# Substitutions in a nanobody against ribonuclease TUDOR 1

The target is a TNase-like domain of ribonuclease TUDOR 1 from Arabidopsis thaliana. The site considered here spans several strands and their adjoining loops, where hydrophobic side chains lie among polar and charged ones.

Target sequence: RRIPAVVEYVLSGHRFKLYIPKITCSIAFSFSGVRCPGRGEPYSEEAISVMRRRIMQRDVEIEVETVDRTGTFLGSMWESRTNVATVLLEAGLAKMQTSFGADRIAEAHLLEQAERSAKNQKLKIWEN

Starting nanobody (VHH, 121 residues): QWQLVESGGGLVQAGGSLRLSCTASGFTFSKHQMAWYRQTAGNEREWVAFINVEGISLYAKSVKGRFTISRDNAKNTVYLQMNSLKPEDTAVYYCATMDSDGDIFLQFSYWGQGTPVTVSS

Numbering is sequential along each chain and follows no antibody scheme. All structures and binding outcomes here are computed predictions, not measurements. Each variant is built on the template, the best design so far, and compared with it. The first template is the starting nanobody, which has no reliable pose on the target.

## Variant 1: I56G and I104P

According to the structural model, I56G with I104P leaves binding as poor as before. These substitutions remove a branched side chain from CDR2 and restrict the backbone of CDR3, but the binder still cannot be placed reliably. Neither is kept.

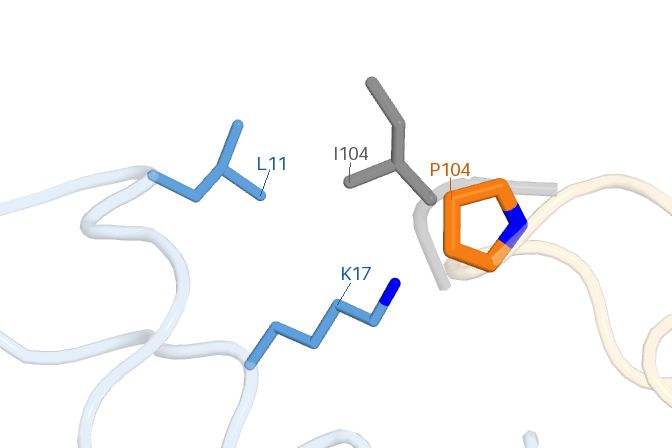
Binder substitution I104P, with the old side chain in gray, the new one in orange, and target L11 and K17 in blue. The close-ups each come from a single predicted structure, whose polar contacts are dashed; the text goes by what most predictions agree on, which may be fewer bonds.

## Variant 2: N52S and Q107P

If N52S and Q107P are introduced, the prediction for binding is no change. A shorter polar side chain in CDR2 and a proline in CDR3 leave the pose unresolved, so there are no contacts to compare. The starting nanobody remains the template.

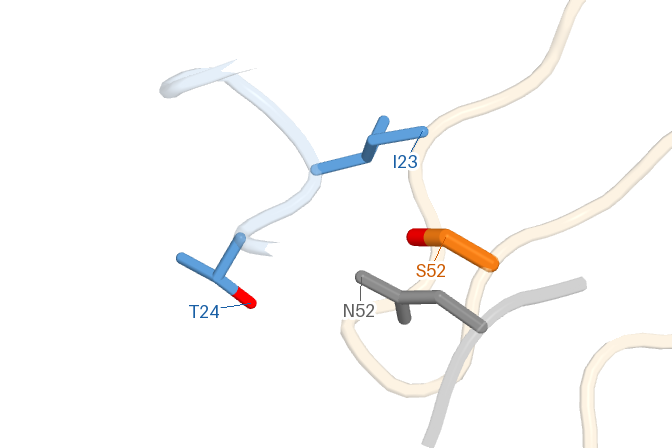
Binder substitution N52S, shown with target I23 and T24.

## Variant 3: N52S and I104P

Were the binder to take on N52S and I104P, the expected result would be an improvement in binding. A defined pose emerges, with binder S52 resting against target I23 and binder P104 grazing target K17.

The small serine may let CDR2 approach the target while proline limits the flexibility of CDR3. Neither substitution helps in its earlier pairing, which suggests that the combination matters. Both enter the template.

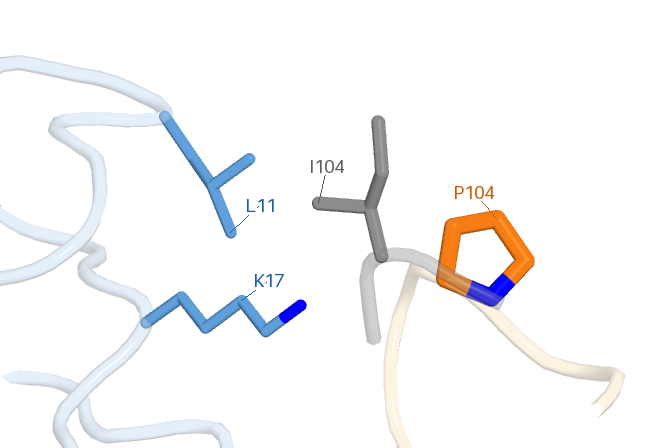
Binder substitution I104P, shown with target L11 and K17.

## Variant 4: Q107P and F108W

In predicted binding, the Q107P and F108W variant slightly underperforms the template. In the template's CDR3, Q107 lies against target T70, while F108 contacts target T70 and G71 and forms a backbone-to-backbone hydrogen bond with T70.

The variant has no dependable pose. A constrained backbone beside a larger ring may fit this target loop less well, although the two effects cannot be separated. The template is retained.

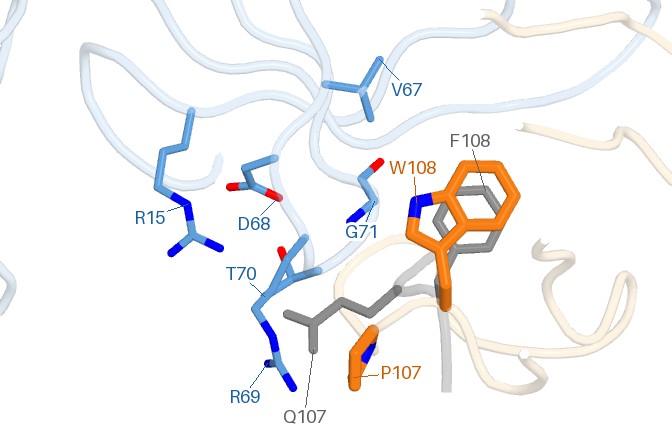
Binder substitutions F108W and Q107P, shown with target R15 and V67 through G71.

## Variant 5: E54L and Q107Y

Against the target, the E54L and Q107Y variant is predicted to perform probably worse than the template. Binder E54 in CDR2 originally meets target T24, and binder Q107 meets target T70. With more hydrophobic replacements for both threonine contacts, the pose becomes uncertain, leaving the cause unclear. Neither substitution is adopted.

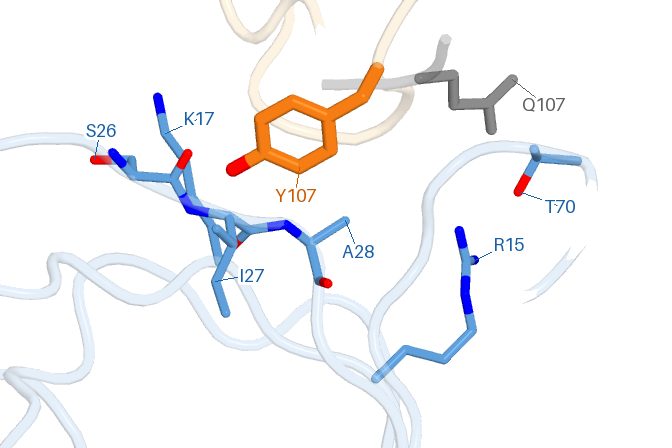
Binder substitution Q107Y, shown with target R15, K17, S26, I27, A28 and T70.

## Variant 6: E54K, I56G and G102D

The modelled interaction of the E54K, I56G and G102D variant gains greatly in strength over the template. Binder K54 keeps the contact with target T24 despite its reversed charge. Binder G56 only brushes target I23, where isoleucine packed, and CDR3 position 102 has no persistent contact before or after.

The new contacts arise elsewhere: binder W47 meets target V64, and binder F50 and S52 meet target C25. Meanwhile, binder Y37 stops packing against target D68 and R69, and binder E44 leaves R69. Less bulk at position 56 may let CDR2 settle against the strand, but no substitution can be credited alone. All three join the template.

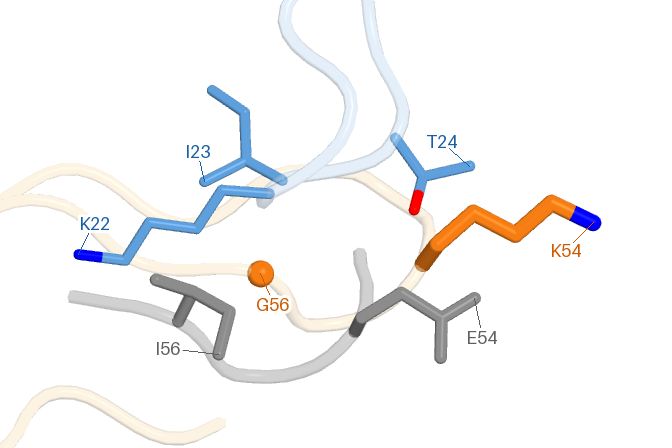
Binder substitutions E54K and I56G, shown with target K22, I23 and T24.

## Variant 7: S57A and Q107P

According to the structural model, S57A with Q107P slightly decreases binding. In CDR2, binder S57 skims target K22 and I23, whereas alanine skims only I23. Binder P107 preserves the contact with target T70, and binder P104 gains one with target S26. These small changes do not explain the decline. The template stays as it is.

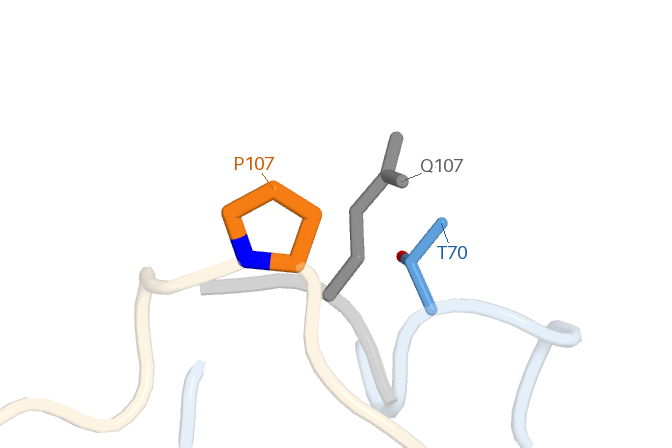
Binder substitution Q107P, shown with target T70.

## Variant 8: S57A and D101A

If S57A and D101A are introduced, the predicted verdict is improved binding. Binder A57 again gives up serine's light touch on target K22 and keeps that on I23. CDR3 position 101 makes no lasting contact as either aspartate or alanine.

The contacts offer no clear explanation, though removing a negative charge beside binder D102 could alter the loop's preferred shape. Neither substitution is tested alone, and both are carried forward.

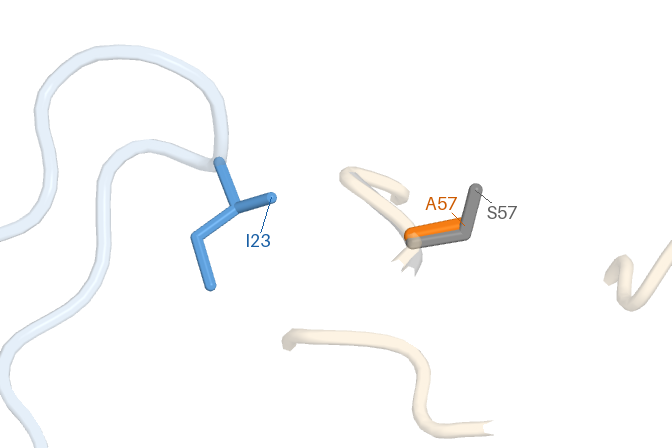
Binder substitution S57A, shown with target I23.

## Variant 9: K54Y, D102Y and L106Q

Were the binder to take on K54Y, D102Y and L106Q, the expected result would be a large loss of binding. Binder position 54 still contacts target T24, and position 106 still grazes target T70. Unlike aspartate, binder Y102 reaches target C25, S26, I27 and F73, and makes a backbone hydrogen bond to K17.

Binder P104, however, exchanges its packing against target K17 and I27 for contact with L11 and a backbone hydrogen bond to R15. The added tyrosine may displace CDR3 from a better arrangement, so new contacts need not mean a better interface. The variant is set aside.

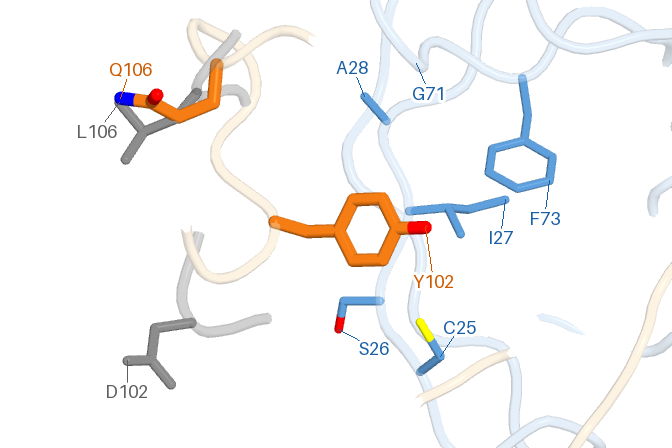
Binder substitutions D102Y and L106Q, with the old binder laid onto the new pose, beside target C25 through A28, G71 and F73.

## Variant 10: L58F and F105Y

The computed binding of the L58F and F105Y variant falls far below that of the template. In CDR2, F58 adds target I3 to leucine's contacts with I23 and F73. In CDR3, F105 lies against target L11, R15, F16, K17 and A28, but tyrosine retains only the L11 packing, alongside a backbone hydrogen bond to R15.

The added hydroxyl may be hard to bury here, although L58F could also contribute. Polar contacts appear elsewhere, while binder W47 loses target V64 and binder F50 loses target I23. Neither substitution is kept.

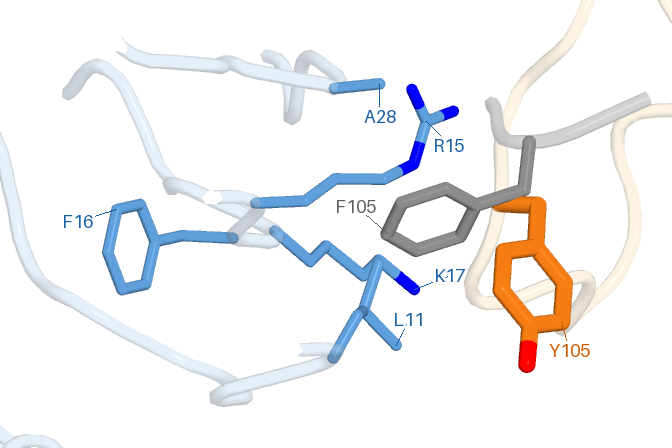
Binder substitution F105Y, shown with target L11, R15, F16, K17 and A28.

## Variant 11: A57F, L58I and Q107L

Against the target, the A57F, L58I and Q107L variant is predicted to perform far worse than the template. Binder F57, like alanine, only brushes target I23. Binder I58 adds target I3 and V64 to its neighbors, and binder L107 adds target G71.

Binder F50 and S52 both lose target C25, however, suggesting that the seating of CDR2 matters more than extra hydrophobic contact. The template is unchanged.

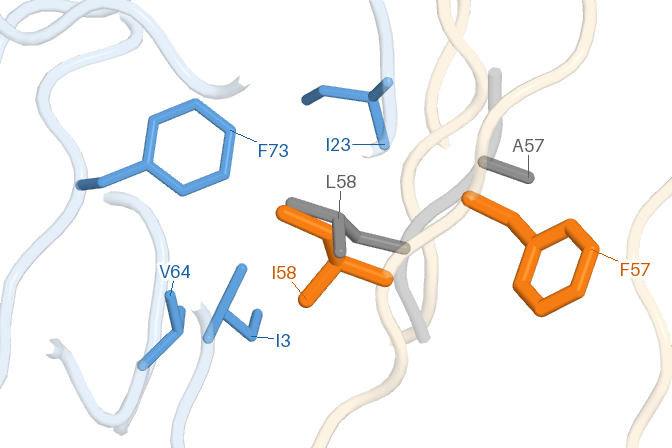
Binder substitutions L58I and A57F, shown with target I3, I23, V64 and F73.

## Variant 12: Q33Y, F50I and K54S

The modelled interaction of the Q33Y, F50I and K54S variant is far weaker than the template's. In the template, Q33 of CDR1 lightly touches target C25 and S26, binder F50 covers target I23, C25 and F73, and binder K54 meets target T24.

The variant cannot be placed with confidence. Losing the aromatic ring over a hydrophobic patch is a plausible cause, but it is not isolated. All three substitutions are dropped.

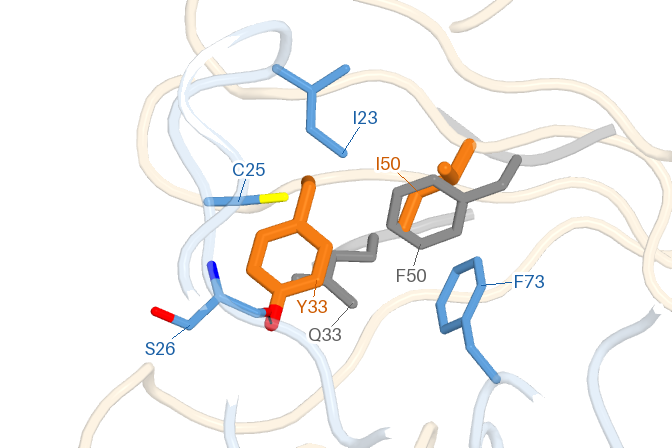
Binder substitutions F50I and Q33Y, shown with target I23, C25, S26 and F73.

## Variant 13: Q33N and Q107P

According to the structural model, Q33N with Q107P leaves binding about the same. The shorter binder N33 grazes target C25 but no longer S26, while binder P107 contacts target G71 as well as T70. Binder K61 gains a salt bridge to target E65, and binder Y37 loses its hydrogen bond to the target D68 backbone. Such gains and losses may roughly cancel, and the template stands.

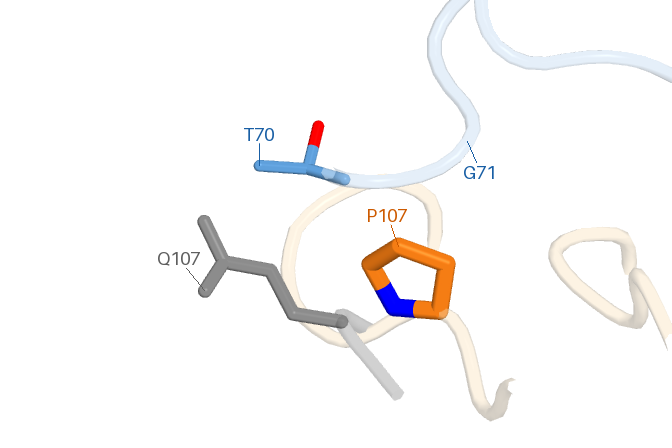
Binder substitution Q107P, shown with target T70 and G71.

## Variant 14: Q107P and F108L

If Q107P and F108L are introduced, the prediction is impaired binding. Binder Q107 originally rests on target T70, and binder F108 skims target R69 and T70. Neither replacement holds a steady contact, the pose shifts, and binder P104 loses target K17 and I27.

Since Q107P is tolerated alongside Q33N, the loss may reflect F108L or its pairing with proline. Neither is adopted.

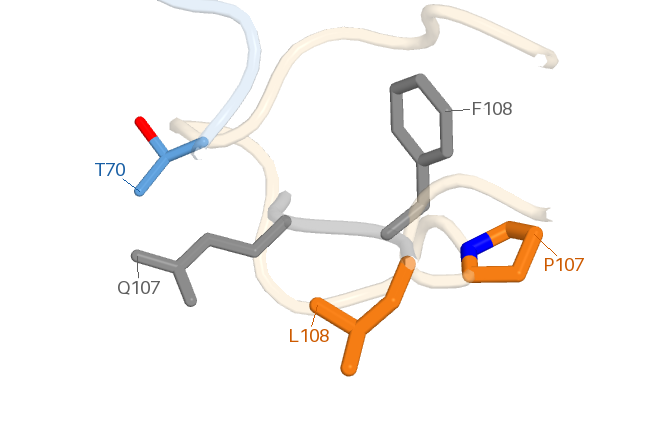
Binder substitutions F108L and Q107P, shown with target T70.

## Variant 15: S52L, G56M and P104F

Were the binder to take on S52L, G56M and P104F, a large loss of binding would be expected. In the template, S52 hydrogen-bonds to the target I23 backbone and contacts C25, G56 brushes target I23, and P104 sits against target K17, I27 and A28.

Enlarging all three leaves no reliable pose. Leucine lacks serine's hydroxyl, and the added bulk may crowd both binder loops. The template is retained.

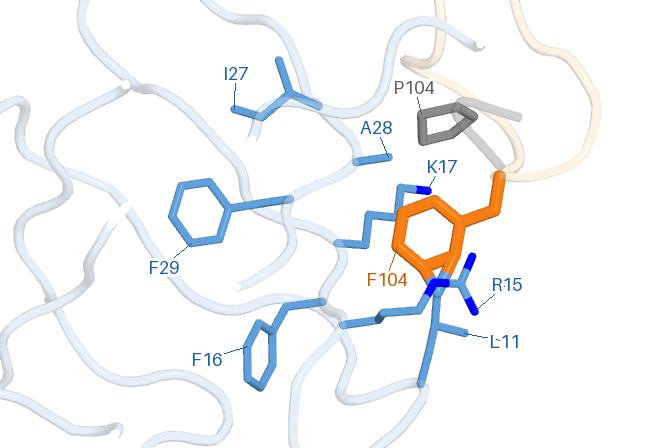
Binder substitution P104F, shown with target L11, R15 through K17, and I27 through F29.

## The resulting nanobody

The best design is variant 8, carrying N52S, E54K, I56G, S57A, D101A, G102D and I104P. Its interface is modelled with confidence, and its predicted binding is far better than that of the starting nanobody.

Final sequence: QWQLVESGGGLVQAGGSLRLSCTASGFTFSKHQMAWYRQTAGNEREWVAFISVKGGALYAKSVKGRFTISRDNAKNTVYLQMNSLKPEDTAVYYCATMDSADDPFLQFSYWGQGTPVTVSS

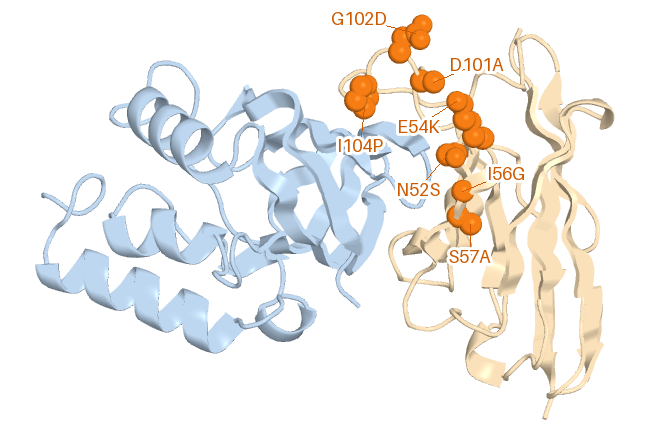
The final complex, with the target in pale blue, the binder in pale orange, and side chains that differ from the start as orange spheres.

## What this target wants from a binder

The predictions favor hydrophobic packing in two main areas. Binder F50 and L58 cover the patch around target I23 and F73, while binder P104 and F105 cover the strands around target L11, K17 and A28. In CDR2, the favored arrangement has a small hydrogen-bonding residue at 52, lysine at 54 and little bulk at 56 and 57.

The framework contributes too, although these positions are never varied. Binder W47 lies against target V64, T66 and V67, and binder W111 against target R69. Binder Y37 hydrogen-bonds to the target D68 backbone, and binder K61 forms a salt bridge with target E63.

The predictions disfavor combinations that put bulky residues at binder positions 52, 56, 57, 102 or 104, or that replace F50, L58, F105 or F108. No variant replacing Q107 improves on its template. Because every variant combines substitutions, these preferences are inferred from groups of changes, and together they favor preserving the fit of both loops over simply adding contacts.